A phenylalanine in a loop stands out at this site, an aromatic ring beside a strip of aliphatic side chains with acidic residues along its edge. The target is an acyl carrier protein from Aliiroseovarius, possibly a single domain of it, and our binder is a nanobody.

The target: MTSISDQLRQFIAEETGMSDDEFQNDTQLFSEGYIDSFTMTAVVAFIEETYEVDIPQSEITLENFDTIDNMTAFITRAKG

The starting nanobody: QVQLQESGGGLVQPGGSLRLSCAASGRTASDAAVGWFRQAPGKGREFVASISYDGSDTDYTDSVKGRFTISRDNAKNTMYLQMNNLKPEDTATYYCARIWTFEYNGERIVLAHWGQGTQVTVSS

Predicted structure:
Amino acid sequence: MTSISDQLRQFIAEETGMSDDEFQNDTQLFSEGYIDSFTMTAVVAFIEETYEVDIPQSEITLENFDTIDNMTAFITRAKG
Amino acid sequence: QVQLQESGGGLVQPGGSLRLSCAASGRTASDAAVGWFRQAPGKGREFVASISYDGSDTDYTDSVKGRFTISRDNAKNTMYLQMNNLKPEDTATYYCARIWTFEYNGERIVLAHWGQGTQVTVSS
């Protein structure tokens, strides 16, 4: 079974064209310019669909989405 | 997944009117704002209008103010864009979108998840 962080890494790599060794799970993807707002939108949509969660506006924060680790923590909390 | 389906586009003469609809279906009706963007041939997508979930906060790009009106019917999961006094420069593919925002370095960053688009052509 592929972990949440592995699934996120795979999606982000496919979306951006980056290789797996260009970023880590603690890389600040948006803040350090690895992804843009279009890619972030795709990531949010991927998370909603893949994990069957609804993401309210109050949870759209860099604290939740700037790193794969932050996204993984958010998904785990949202799924309960 | 949320599916966004636009309708109501078409060919219209300058000065005419169209009403676009955007029906949302699928698993979620989040508290995100919704809005319309458009893309003219050879240009990037531009913001047209948005409306908050409860309908209390609307925003329009300057070029459509006074001519376009956005509304939503949450019971039907549908939003509308009434377009009056259409001009040739309004010709574009119109996309409805779910919109989230966050602040970064003093700028508001917009995340917009789009539908498939409906064509509006304003030509004599």

Every structure here is computed, and every outcome is a prediction drawn from a modelled interface, with nothing measured. Numbering is sequential along each chain, with no antibody scheme.

That phenylalanine is target F30, and the nanobody's CDR3 meets it with F102, Y104 and I109. Nearby, binder W100 lies against target V44, Q57 and I60, while binder R27 and R98 form salt bridges with target D54 and E48. All substitutions are in the binder, and each variant is compared with the template, our best design so far.

## Variant 1

We begin with D to N at position 31, W to Y at 100 and T to V at 101. The modelled interface deteriorates sharply. In the template, all three reach target Q57; the variant has no reliable pose, so we cannot say which substitution matters.

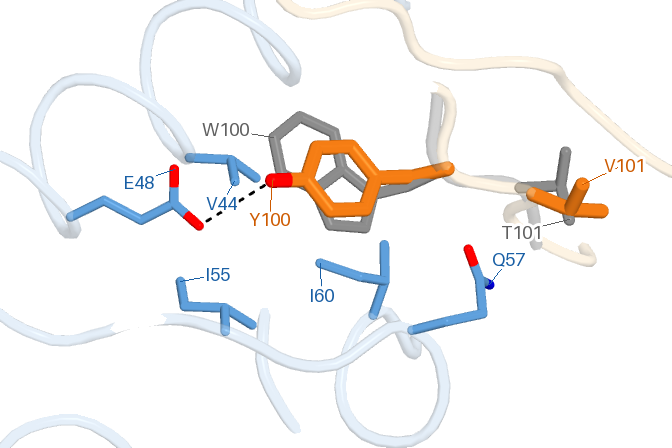
W to Y at 100 and T to V at 101 near target V44, E48 and Q57, with old side chains gray, new ones orange and target residues blue. The close-ups each come from a single predicted structure, whose polar contacts are dashed; a bond that most other predictions lack is treated as absent in the text.

## Variant 2

With T to K at position 101, Y to G at 104 and I to W at 109, the modelled interface deteriorates greatly. No dependable pose emerges. Glycine removes the ring that covers target F30, S31 and L62, a plausible cost, though the other substitutions may contribute.

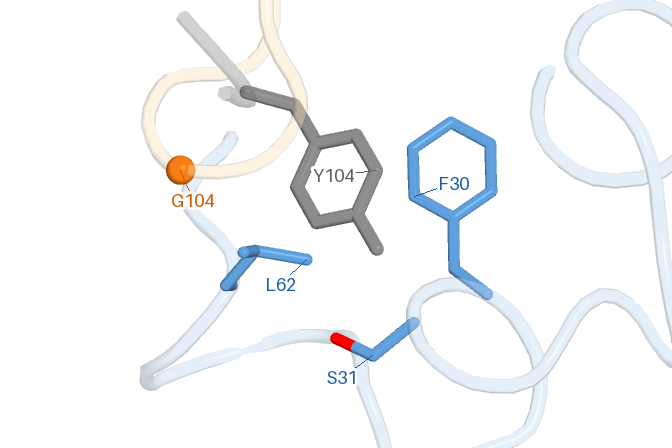
Y to G at 104, beside target F30, S31 and L62.

## Variant 3

Next come W to V at position 100, F to W at 102 and L to A at 111. The modelled interface deteriorates badly, leaving the placement uncertain. Valine and alanine may be too short to reach target V44 and M40, respectively.

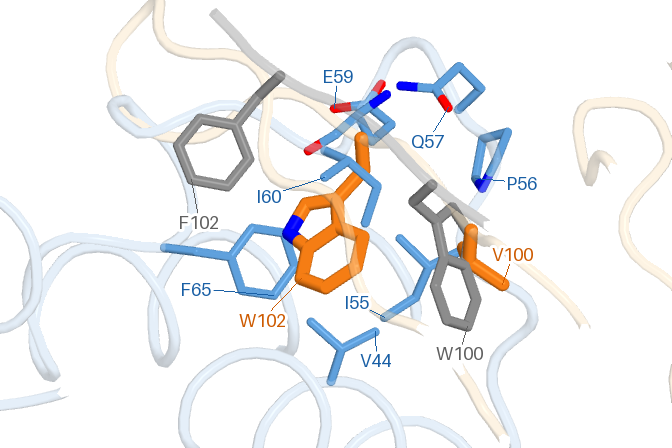
F to W at 102 and W to V at 100, laid onto the template's pose near target V44, Q57 and I60.

## Variant 4

Here we have D to N at position 31, W to Y at 100 and Y to F at 104. The modelled interface improves. Y100 keeps tryptophan's contacts and adds a hydrogen bond to target E48, whose carboxylate suits a phenolic hydroxyl. F104 still covers target F30, S31 and L62, without the hydrogen bond to the S31 backbone. N31 only grazes the target, and binder T28 loses its hydrogen bond to target D54. The E48 bond may explain the gain, but nothing isolates it. This becomes the template.

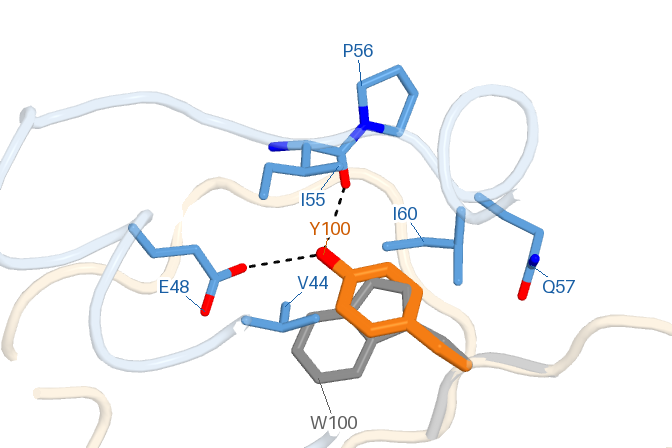
W to Y at 100, among target V44, E48, I55, Q57 and I60.

## Variant 5

A lone substitution, T to V at position 101, makes the modelled interface deteriorate severely. No convincing pose remains. Threonine bonds to target Q57 through its backbone, which valine also has, so that contact does not explain the loss. Perhaps the hydroxyl helps shape the loop.

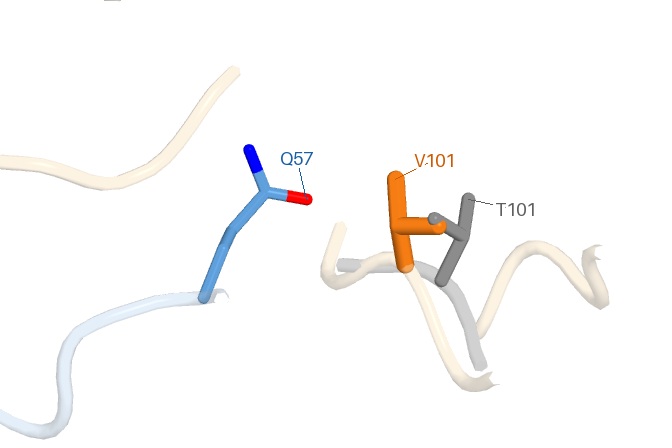
T to V at 101, next to target Q57.

## Variant 6

Now take A to P at position 29, F to L at 102 and L to V at 111. The modelled interface deteriorates steeply, with no trustworthy pose. Proline could constrain CDR1, and valine could fall short of target S37 and M40; we cannot separate the effects.

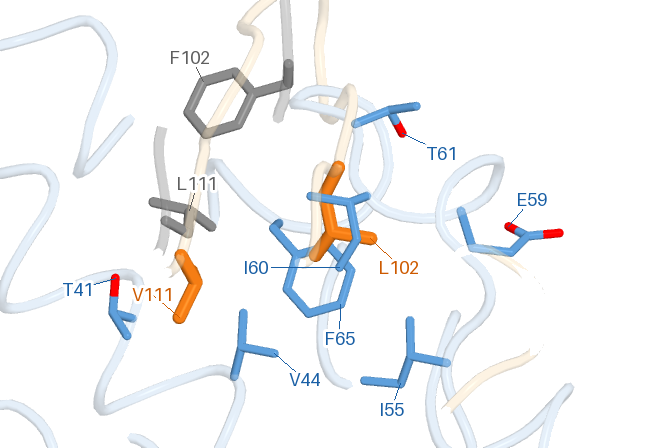
L to V at 111 and F to L at 102, laid onto the template's pose near target T41, I60 and T61.

## Variant 7

After F to A at position 102, F to S at 104 and L to F at 111, the modelled interface deteriorates heavily. The binder has no clear placement. Both rings that meet target F30 and L62 are gone, probably leaving that greasy patch poorly covered.

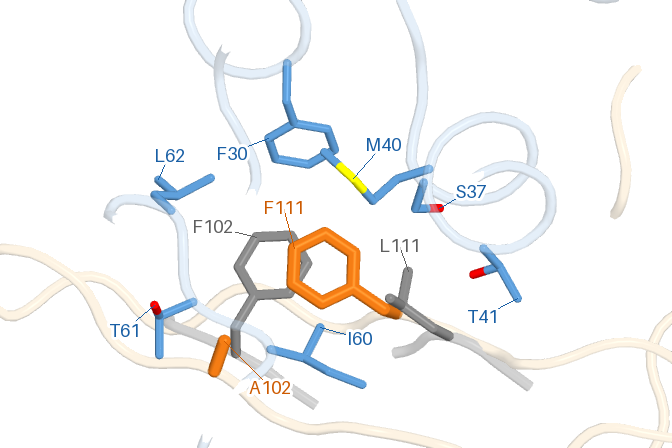
L to F at 111 and F to A at 102, near target F30, M40 and L62.

## Variant 8

This variant carries A to V at position 29, D to S at 57 and Y to I at 100. The modelled interface deteriorates drastically, and the pose is unresolved. Binder D57, in CDR2, has no steady target contact to lose, whereas isoleucine cannot reproduce tyrosine's hydrogen bond to target E48.

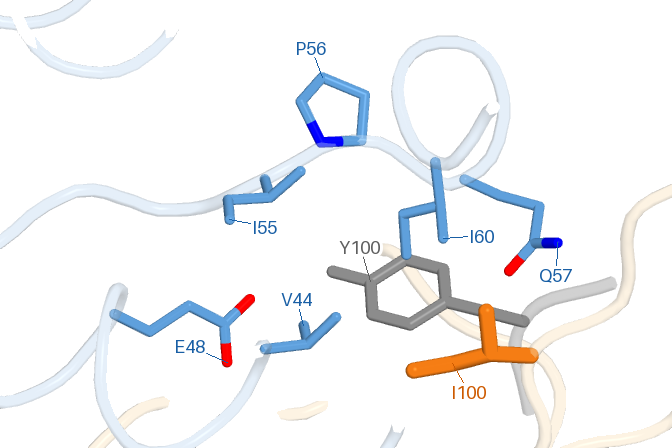
Y to I at 100, near target V44, E48 and I60.

## Variant 9

With only A to F at position 29, the modelled interface improves. Alanine brushes target D54, and phenylalanine makes no steady target contact at all. Yet binder N31 now rests against target I55 and forms a backbone-to-backbone hydrogen bond with Q57, while binder Q1 regains contact with target E49. The effect seems indirect, perhaps through the shape of CDR1. We carry F29 forward.

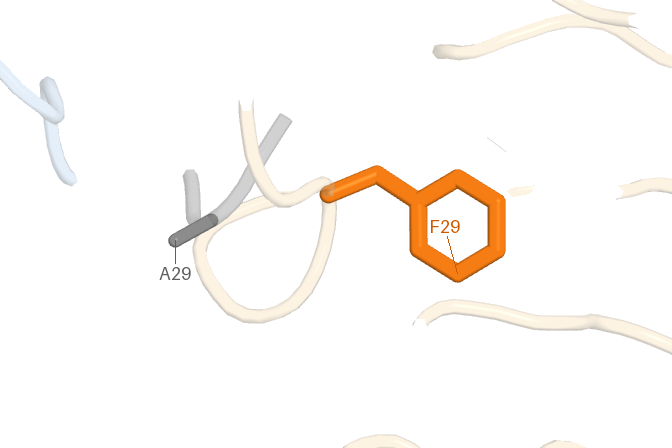
A to F at 29, with the old binder laid onto the new pose and no target residue close enough to draw.

## Variant 10

Consider T to V at position 101, F to L at 102 and A to Y at 112. The modelled interface deteriorates markedly, without a credible pose. Losing threonine beside target Q57 is enough in variant 5, so we learn little about the other two.

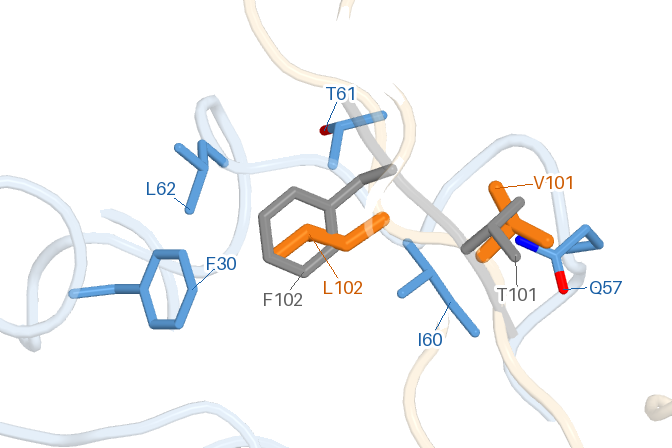
F to L at 102 and T to V at 101, near target F30, Q57 and L62.

## Variant 11

The substitutions are Y to V at position 100, L to I at 111 and A to V at 112. A large deterioration of the modelled interface follows, and no pose is reliable. Valine offers target V44 and E48 neither ring nor hydroxyl, and isoleucine's branching may fit M40 less well.

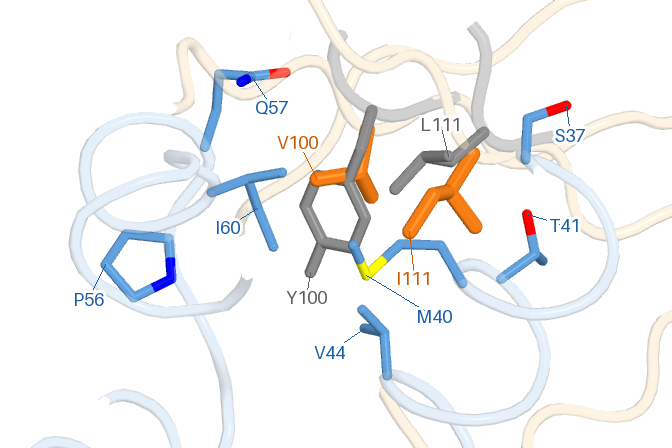
Y to V at 100 and L to I at 111, laid onto the template's pose near target M40, V44 and I60.

## Variant 12

We return to T to V at position 101, now alongside F29. Again the modelled interface deteriorates severely, with no settled pose. Valine nearly matches threonine in shape, which points to the hydroxyl as what is missed beside target Q57.

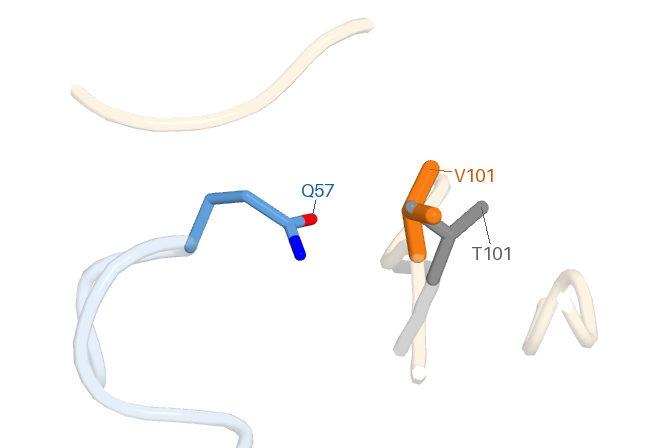
T to V at 101, beside target Q57.

## Variant 13

Combine I to L at position 99, F to L at 102 and A to Y at 112, and the modelled interface improves. L102 keeps the contacts with target F30, I60 and L62 and adds T61, so a flexible aliphatic chain appears to suit this patch. Binder T101 gains a further hydrogen bond to target Q57. Like their predecessors, L99 and Y112 merely skim target Q57 and T41. None earns the credit alone, and all three enter the template.

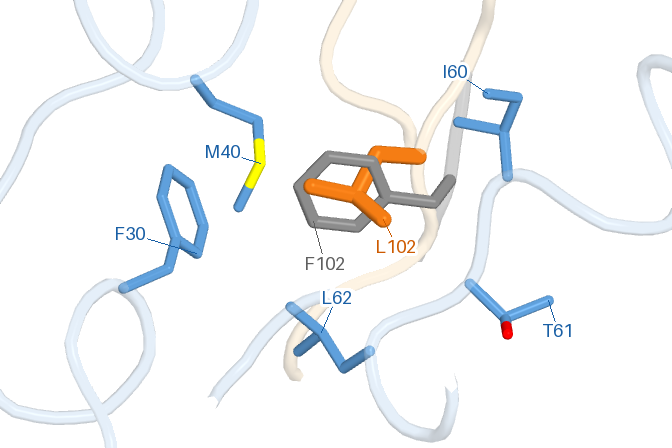
F to L at 102, among target F30, I60, T61 and L62.

## Variant 14

With Y to N at position 100, F to N at 104 and L to H at 111, the modelled interface deteriorates dramatically. The pose is uncertain. Polar side chains now replace those covering target V44, F30 and M40, probably a poor match for such nonpolar partners.

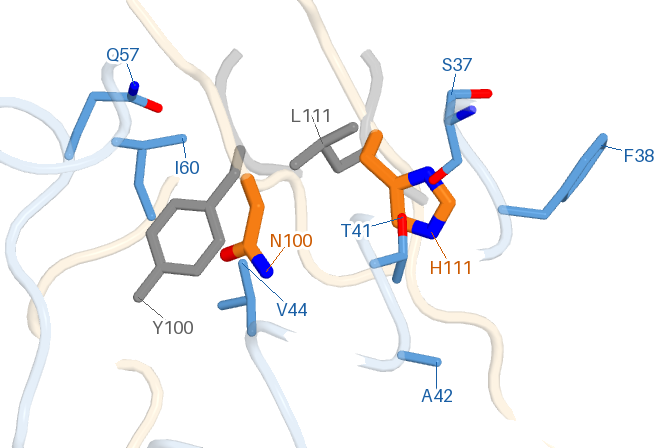
Y to N at 100 and L to H at 111, laid onto the template's pose near target S37, T41 and V44.

## Variant 15

Next are N to D at position 31, Y to W at 100 and F to K at 104. The modelled interface deteriorates greatly. D31 keeps target P56 but loses I55 and Q57. W100 touches target V44, E48 and I60 without tyrosine's hydrogen bonds to E48 and the I55 backbone. K104 retains the ring's partners and bonds to the backbone of target F30, evidently too little to compensate.

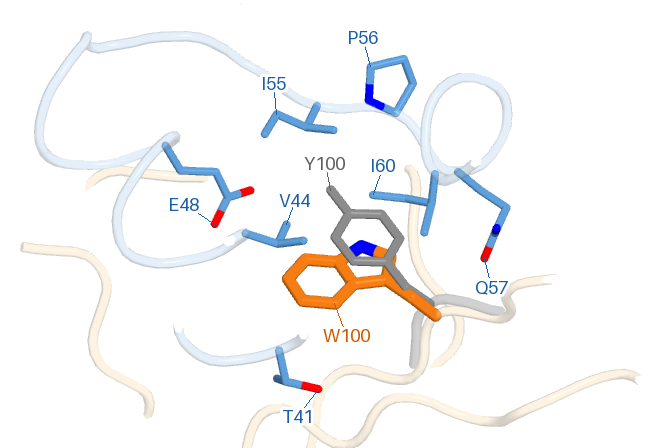
Y to W at 100, near target V44, E48, I55 and I60.

## Variant 16

For N to W at position 31, Y to H at 100 and T to L at 101, the modelled interface deteriorates sharply. No firm pose is found. All three template residues contact target Q57, and leucine, like valine, has no hydroxyl to offer.

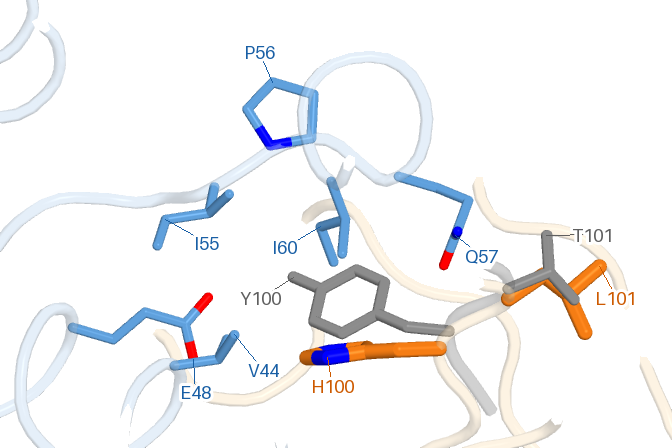
Y to H at 100 and T to L at 101, near target E48, I55 and Q57.

## Variant 17

We change R to L at position 27, T to Y at 101 and L to Y at 111. The modelled interface deteriorates badly, with no dependable pose. Leucine cannot keep the salt bridge to target D54, and the tyrosines may be too bulky beside target Q57 and M40.

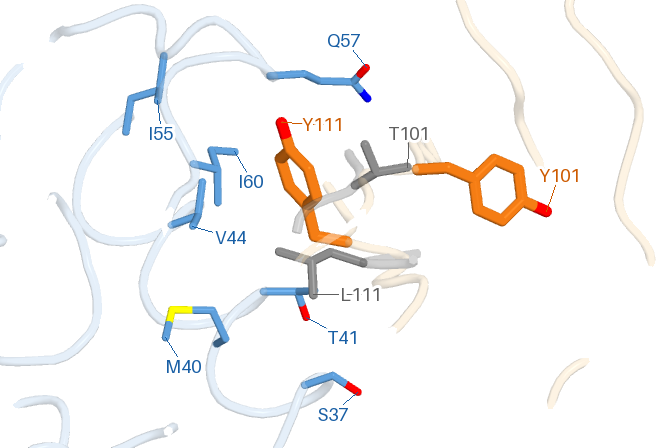
L to Y at 111 and T to Y at 101, near target S37, M40 and Q57.

## What the target asks for

The best design is variant 13: QVQLQESGGGLVQPGGSLRLSCAASGRTFSNAAVGWFRQAPGKGREFVASISYDGSDTDYTDSVKGRFTISRDNAKNTMYLQMNNLKPEDTATYYCARLYTLEFNGERIVLYHWGQGTQVTVSS

Its modelled interface is greatly improved over the start, though the prediction is only moderately confident.

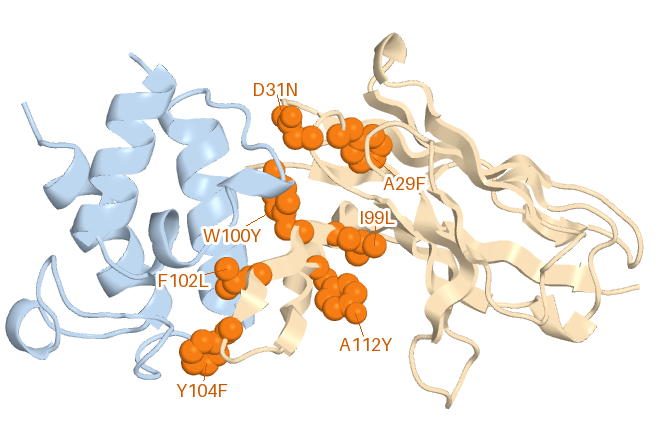
The whole final complex, target pale blue and binder pale orange, with side chains that differ from the start as orange spheres.

The predictions favor nonpolar cover for target F30, I60 and L62, shared among binder L102, F104 and I109, with L111 against target M40. At binder position 100 they favor tyrosine, whose ring meets target V44 and I60 while it hydrogen-bonds to E48. Along the polar edge, binder R27 and R98 pair with target D54 and E48, and N31 and T101 bond to Q57. Phenylalanine at binder position 29 appears to help indirectly.

The clearest thing to avoid is valine in place of binder T101. Variants that give up the ring at 100 or 104, or replace L111, are also predicted to fare far worse, although those substitutions always come with others, so their individual costs remain uncertain.